Nanobody mutations against an acyl-CoA thioester hydrolase

A glutamine set in a largely hydrophobic strand marks this site on the target, an acyl-CoA thioester hydrolase. Nearby loops add methionine, proline, valine and leucine side chains. All structures and binding effects described here are computed, and none is measured.

Target sequence: MDEDPRGEITIQALAMPADTNANGDIFGGWLVSQMDLAAGILAKKISKGRAVTVAINSMSFLRPVHVGDLISCHVKLLKIGNTSMDIAVEVWTENLATGNKSCVTKGTFIFVAIDENGKSRKIQRQE

Starting nanobody (VHH) sequence: EVQLVESGGGLVQPGGSLRLSCAASGFTFPISVEGWFRQAPGQEREFVALIRVSDGAADYSDSARGRFTISRDNAKNTVYLQMNSLKPEDTGVYFCAAITPRSPTSPLLQIYWGQGTQVTVSS

The two are predicted to dock like this:
């Protein structure tokens, strides 16, 4: 079984024209929001509860995303603390017309597990 | 079984019009987005138009904007592409695409393609 070194695909989305800026380029904020959602899914799974983004580090926008591209967000856990999770996110595009794939964005998202009152919560470890 | 069946292609003179149809059947999950792509001889396939099924929001490539209109008949599960003011550079095979969730709980998508319909614009 081959494990993807980029991490597990967690979100796929089609870049829609509504997500473009005035010049027709996909808005970087939309892309970051997809990455945050993907990392949050993993953070929620690991911490078995609510988690929130507290920091975004090492963000690199490598290539543009075009309308009609299928983006895939790959996530993997880099580090886990008492309340925190460092999650690597890579965004890859597939051009649906040609099948060409490329890495377009990378970043590290820091999540903290929280309770129902929004206060930090210790992450339960299962051995 | 999932099917996307395009029709409506043909030969037309420059300045003419065609209406393409794509009938969808056999989908287990609701289609979220449909679209049209085209491929000219010797060229890569390119985006033409997309429509979001939930609200009818549509958008177009620069070459299609102002000339082509995508629409959907939800009762017939059919998407259309009205092509006006056709030019020789519009010649190619037009493919319908449909996008669904892979499962009710998955954020992952599945893309389906039709077989294509030929559009030829020449004098």
């Amino acid at each position: 079984m081959d494990e993807d070194p980029r991490g597990e695909i967690t979100i796929q989305a089609l870049a829609m024209p509504a997500d473009t800026n005035a010049n027709g380029d996909i808005f970087g904020g939309w892309l970051v929001s997809q990455m945050d959602l993907a990392a949050g899914i993993l953070a929620k799974k690991i911490s078995k509860g609510r988690a929130v983004t507290v920091a975004i580090n090492s963000m690199s926008f490598l290539r543009p995303v075009h309308v009609g591209d299928l983006i895939s967000c790959h996530v993997k856990l880099l580090k886990i603390g008492n309340t925190s999770m460092d999650i690597a996110v890579e965004v890859w595009t597939e051009n649906l017309a040609t099948g060409n794939k490329s890495c377009v964005t990378k970043g590290t998202f820091i999540f903290v597990a929280i309770d129902e009152n929004g206060k930090s919560r210790k992450i339960q470890r299962q051995e | 079984e999932v099917q996307l069946v395009e029709s409506g292609g043909g030969l037309v003179q420059p300045g003419g019009s065609l209406r393409l149809s794509c009938a969808a059947s056999g989908f287990t999950f609701p289609i979220s987005v449909e679209g049209w792509f085209r491929q000219a001889p010797g060229q890569e396939r390119e985006f033409v138009a997309l429509i979001r099924v939930s609200d009818g929001a549509a958008d177009y490539s620069d070459s299609a904007r102002g000339r082509f209109t995508i629409s959907r008949d939800n009762a017939k599960n059919t998407v259309y592409l009205q092509m006006n003011s056709l030019k020789p550079e519009d010649t190619g095979v037009y493919f319908c695409a449909a996008i669904t969730p892979r499962s009710p709980t998955s954020p992952l998508l599945q893309i389906y393609w039709g077989q294509g319909t030929q559009v030829t614009v020449s004098s």

Numbering is sequential along each chain and follows no antibody scheme. In the starting model, the binder's CDR3 lies along the target strand from I9 to L14, which includes the glutamine, Q12. CDR1 and CDR2 cover target L14, M16 and P17, and the framework reaches target V67 and the loop from L96 to T98. Each mutant is made from the parent, meaning the best design so far, and all mutations are in the binder.

1. V33H replaces a CDR1 valine that rests against target L14 and M16. Judged against the parent, it confers diminished predicted binding. The mutant has no reliable pose, so its contacts are unknown. A larger, more polar ring may be hard to seat in this version of the interface. The starting design remains the parent.

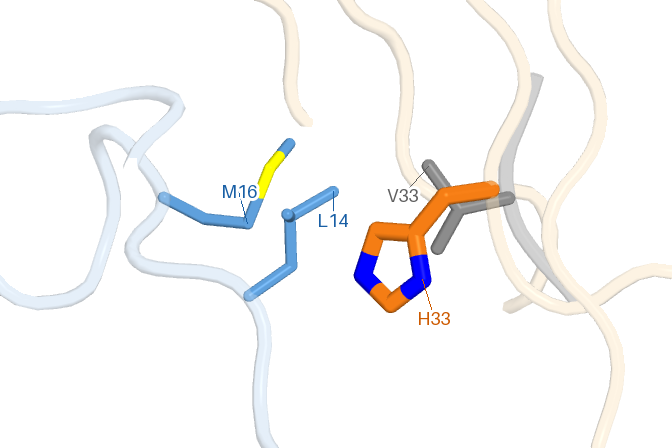
V33H beside target L14 and M16, with the old side chain in gray, the new one in orange and target residues in blue. The close-ups each come from a single predicted structure, whose polar contacts are dashed; the discussion ignores those that don't recur across predictions.

2. D59I changes a CDR2 aspartate that touches target P17. Taken alone, this mutant may well bind about as tightly as the parent, according to the prediction. I59 keeps the P17 contact and also reaches target V67. Extra hydrophobic surface here apparently buys little, and the mutation is not kept.

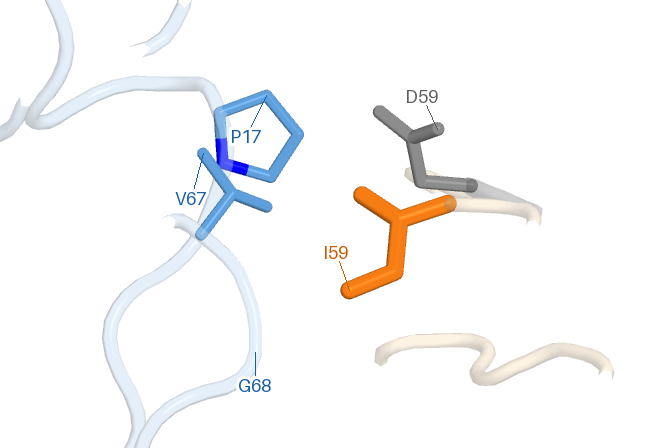
D59I with target P17, V67 and G68, the old binder laid onto the new pose.

3. L50T alters a CDR2 leucine lying against target L14 and M16. With L50T, the binder is predicted to grip the target far worse, and it cannot be placed with confidence. Threonine is shorter and partly polar, so it probably covers these nonpolar side chains poorly. L50 stays.

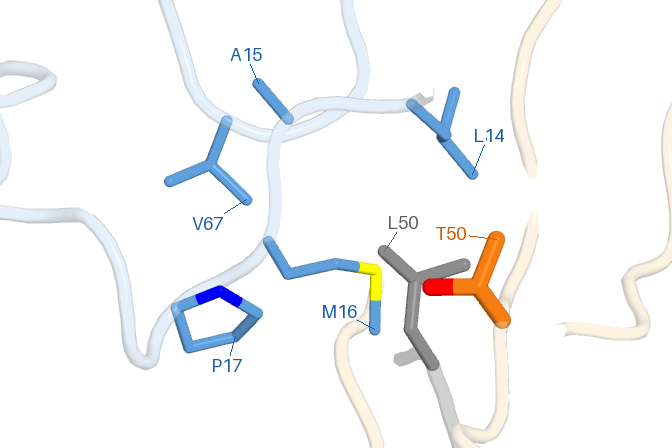
L50T among target L14, A15, M16, P17 and V67.

4. S103G+P107L changes a CDR3 serine with no lasting target contact and a CDR3 proline that sits against target I11. Judged against the parent, the pair confers improved predicted binding. G103 still makes no lasting contact, while L107 keeps the I11 contact and adds a backbone-to-backbone hydrogen bond with target Q12. Proline lacks an amide hydrogen and restricts the backbone, so replacing it may help the loop pair with the strand. Glycine could also help the loop bend, and the two effects cannot be separated. Both mutations are carried forward.

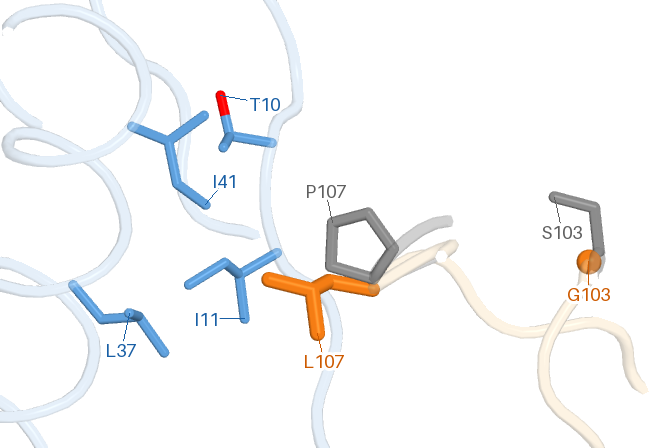
S103G+P107L, shown with target T10, I11, L37 and I41.

5. V33H is now made alongside the altered CDR3, with the valine still touching target L14 and M16. The prediction is that this mutant may well bind more tightly than the parent. H33 meets the same residues, and binder L50 gains a contact with target M16 that this parent lacks. The same mutation was unfavorable in mutant 1, which suggests that the CDR3 changes let the interface accommodate a ring here. H33 joins the parent.

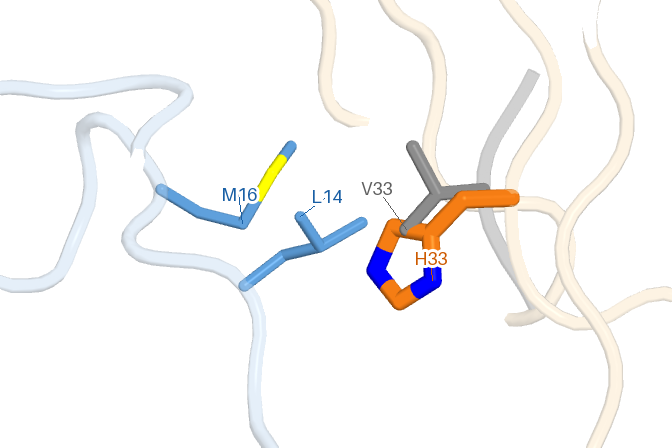
V33H next to target L14 and M16.

6. L107G removes the CDR3 side chain that touches target I11, at the residue whose backbone bonds to target Q12. With L107G, the binder is expected to grip far worse, and no dependable pose emerges. Glycine can still form backbone hydrogen bonds, so lost packing and a looser loop are the likelier causes. The parent keeps L107.

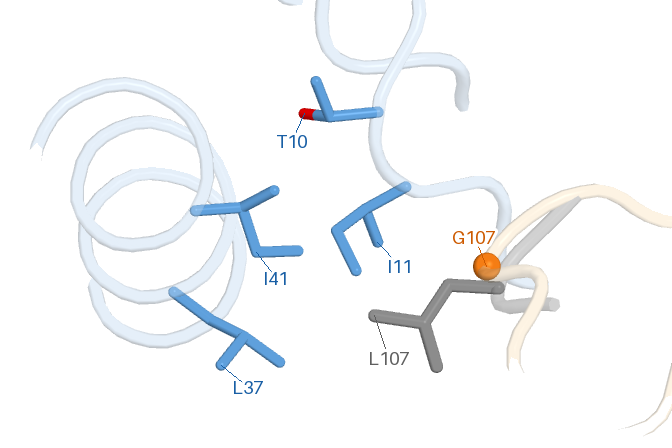
L107G with target T10, I11, L37 and I41.

7. R102H replaces a CDR3 arginine that only grazes target Q12. Compared with the parent, it confers greatly diminished predicted binding, and the mutant's position on the target is uncertain. So light a contact does not explain so large a loss, though an effect on the shape of CDR3 is possible. The mutation is dropped.

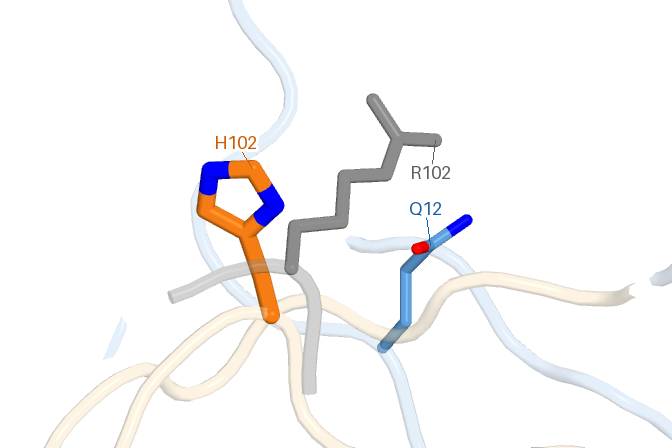
R102H near target Q12.

8. L108F changes the CDR3 leucine that lies across target I9, T10, I11 and Q12. Taken alone, this mutant is predicted to bind far less tightly than the parent. It yields no trustworthy pose. Phenylalanine is also hydrophobic, so the trouble is probably the fit of a broad, rigid ring against the strand. L108 is retained.

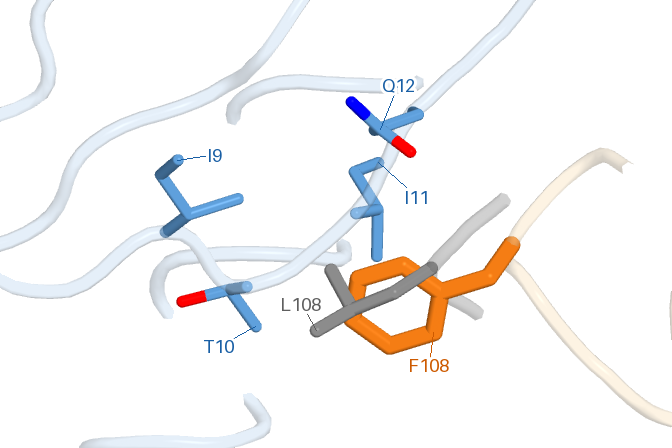
L108F along target I9, T10, I11 and Q12.

9. R52F+L107S replaces a CDR2 arginine that leans on target M16, together with the CDR3 leucine that contacts target I11 and the Q12 backbone. With both mutations, the modelled grip is far worse, and no contacts can be assigned reliably. A small residue at 107 could be enough to cause this, as in mutant 6, but the share due to R52F is unknown. Neither is kept.

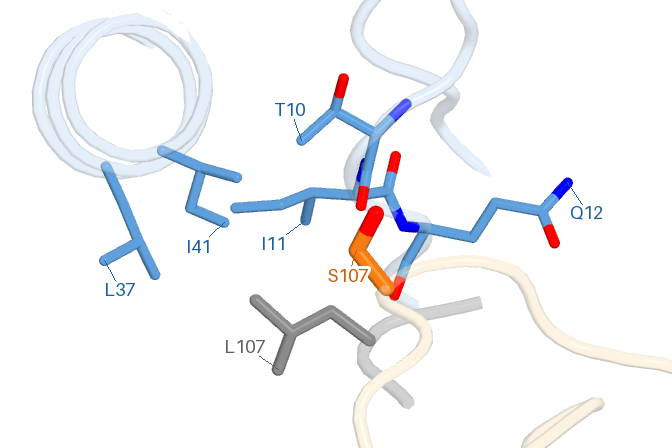
L107S with target T10, I11, Q12, L37 and I41, the mutant laid onto the earlier design's pose.

10. R102L puts leucine in place of the CDR3 arginine that brushes target Q12. Judged against the parent, it confers much weaker predicted binding, with no settled pose. Again the contacts offer little explanation. The loop may prefer a flexible side chain with a polar tip, which neither leucine nor histidine supplies. R102 stays.

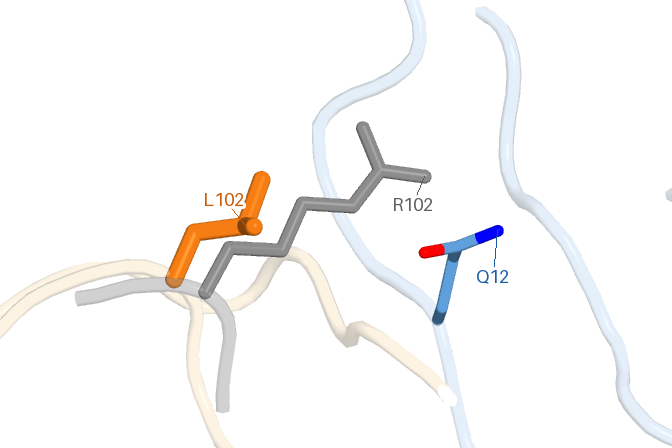
R102L near target Q12.

11. I111V shortens a CDR3 isoleucine that presses against target L96. By prediction, this mutant may well bind more tightly than the parent. V111 makes only glancing contact with L96, so added packing at this position does not account for the gain. A slightly smaller nonpolar residue might let the rest of CDR3 settle better. V111 is carried forward.

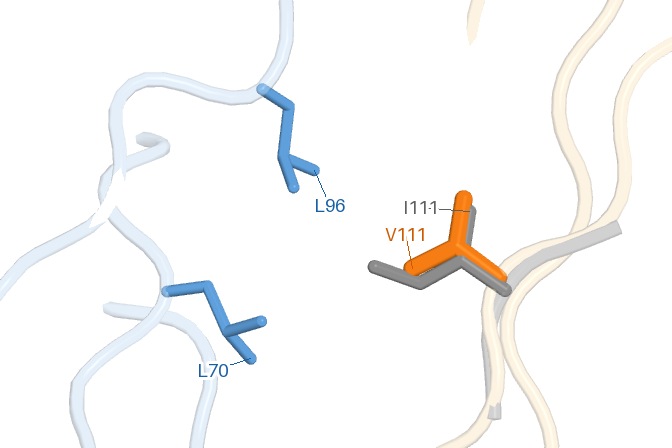
I111V with target L70 and L96.

12. P30R changes a CDR1 proline that has no consistent contact with the target. With P30R, the binder is predicted to grip about the same. R30 finds no steady partner either, which probably explains why the new charge matters so little. The parent is unchanged.

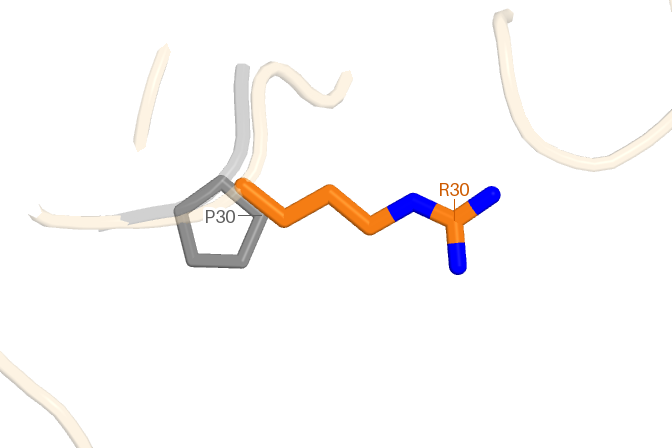
P30R, with no target residue close enough to be drawn.

13. A58T enlarges a CDR2 alanine that just reaches target P17. Judged against the parent, it confers essentially no change in predicted binding. T58 touches P17 just as lightly, suggesting a position on the rim with room for a little more bulk. A58 is retained.

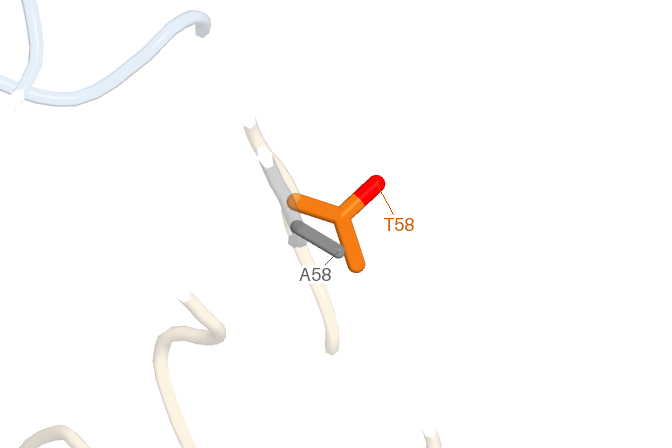
A58T, with no target residue near enough to appear.

14. R102Q replaces the CDR3 arginine, which in the current parent forms a hydrogen bond with target Q12. Taken alone, this mutant is expected to bind about as tightly as the parent. Q102 only skims Q12, so neither that bond nor the positive charge appears essential. Glutamine's flexible, polar side chain may suit the loop better than histidine or leucine, although those were tested before I111V. The parent keeps R102.

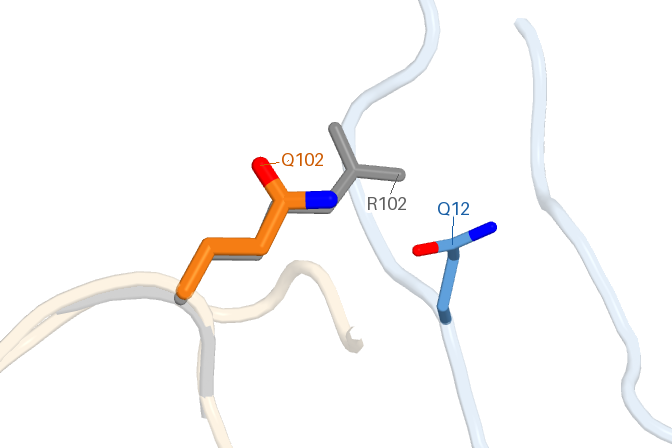
R102Q near target Q12.

15. H33F exchanges the CDR1 histidine lying on target L14 and M16 for a nonpolar ring. With H33F, the computed grip is about the same. F33 covers the same residues, which suggests that packing by the ring matters more here than histidine's ability to form hydrogen bonds. H33 stays.

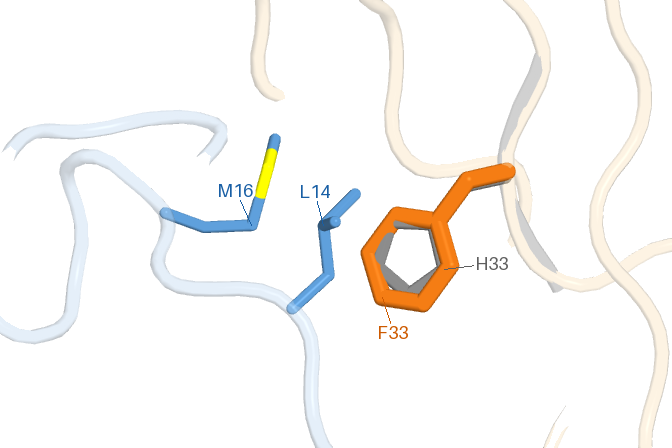
H33F beside target L14 and M16.

16. S32L changes a CDR1 serine that makes no persistent target contact. Relative to the parent, it confers improved predicted binding. L32 makes no persistent contact either, so the contacts leave the gain unexplained. It may act indirectly, by shaping CDR1 next to binder H33. L32 becomes part of the parent.

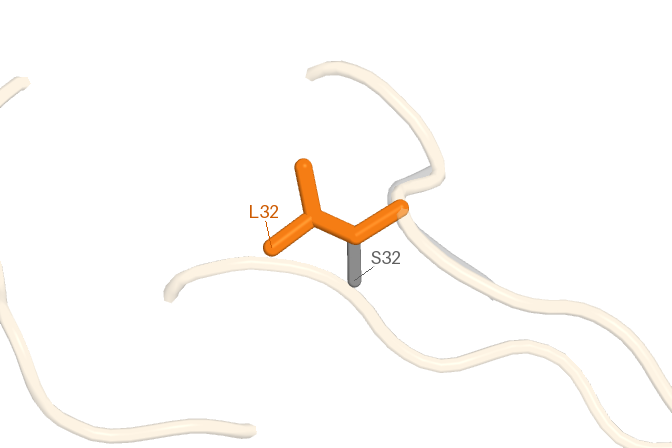
S32L, with no target residue within drawing range.

17. V111T swaps a methyl group for a hydroxyl on the CDR3 valine that lightly touches target L96. Taken alone, this mutant is predicted to bind far less tightly than the parent. T111 keeps the same faint contact, so the loss is not evident from what it touches. Because the two residues are close in shape, polarity is the likely cause, perhaps through a hydroxyl shielded from water without a bonding partner. V111 is kept.

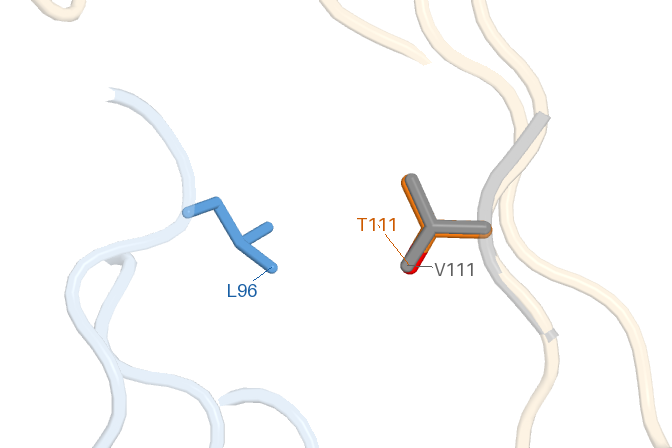
V111T next to target L96.

18. L107H replaces the CDR3 leucine that sits on target I11 and pairs with the backbone of target Q12. With L107H, the binder is predicted to grip about the same. H107 preserves both interactions and also reaches I41 on a target helix. The position seems to need enough bulk to cover I11, without requiring leucine itself. The parent keeps L107.

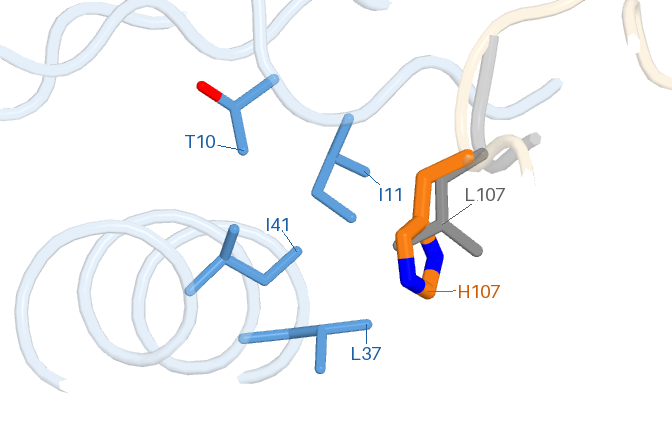
L107H with target T10, I11, L37 and I41.

The best design overall is mutant 16, which carries S32L+V33H+S103G+P107L+I111V. Its predicted binding is far better than that of the starting design, and its interface is modelled with confidence.

Final sequence: EVQLVESGGGLVQPGGSLRLSCAASGFTFPILHEGWFRQAPGQEREFVALIRVSDGAADYSDSARGRFTISRDNAKNTVYLQMNSLKPEDTGVYFCAAITPRGPTSLLLQVYWGQGTQVTVSS

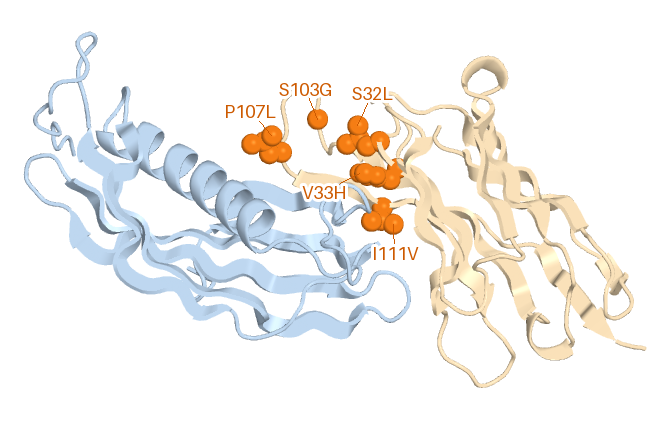
The whole final complex, with the target in pale blue, the binder in pale orange and the side chains that differ from the start as orange spheres.

The predictions favor a binder whose CDR3 follows the target strand, bonding through its backbone while covering the nonpolar side chains. Binder L107 and L109 make backbone hydrogen bonds to target Q12, and L109 also lies against target A13 and L70. Position 107 does best with a sizable side chain over target I11, either leucine or histidine. Position 108, spanning target I9 to Q12, strongly prefers leucine to phenylalanine.

Target L14 and M16 form a neighboring patch, covered by binder H33, L50, R52 and I99. Here the predictions favor leucine at 50 and, once S103G+P107L is present, histidine or phenylalanine at 33. At the edges, binder D59 meets target P17 and V67, while the untested framework residues F37 and E44 meet the target loop from L96 to T98. Binder positions with little direct contact also count: valine is favored at 111, leucine at 32, and arginine or glutamine at 102.

The predictions argue against threonine at binder positions 50 and 111, glycine and probably serine at 107, phenylalanine at 108, and histidine or leucine at 102. P30R, A58T and D59I are tolerated but bring no predicted gain. These preferences can depend on the rest of the binder, so a mutation that fares poorly on one parent may deserve another test after the loops have changed.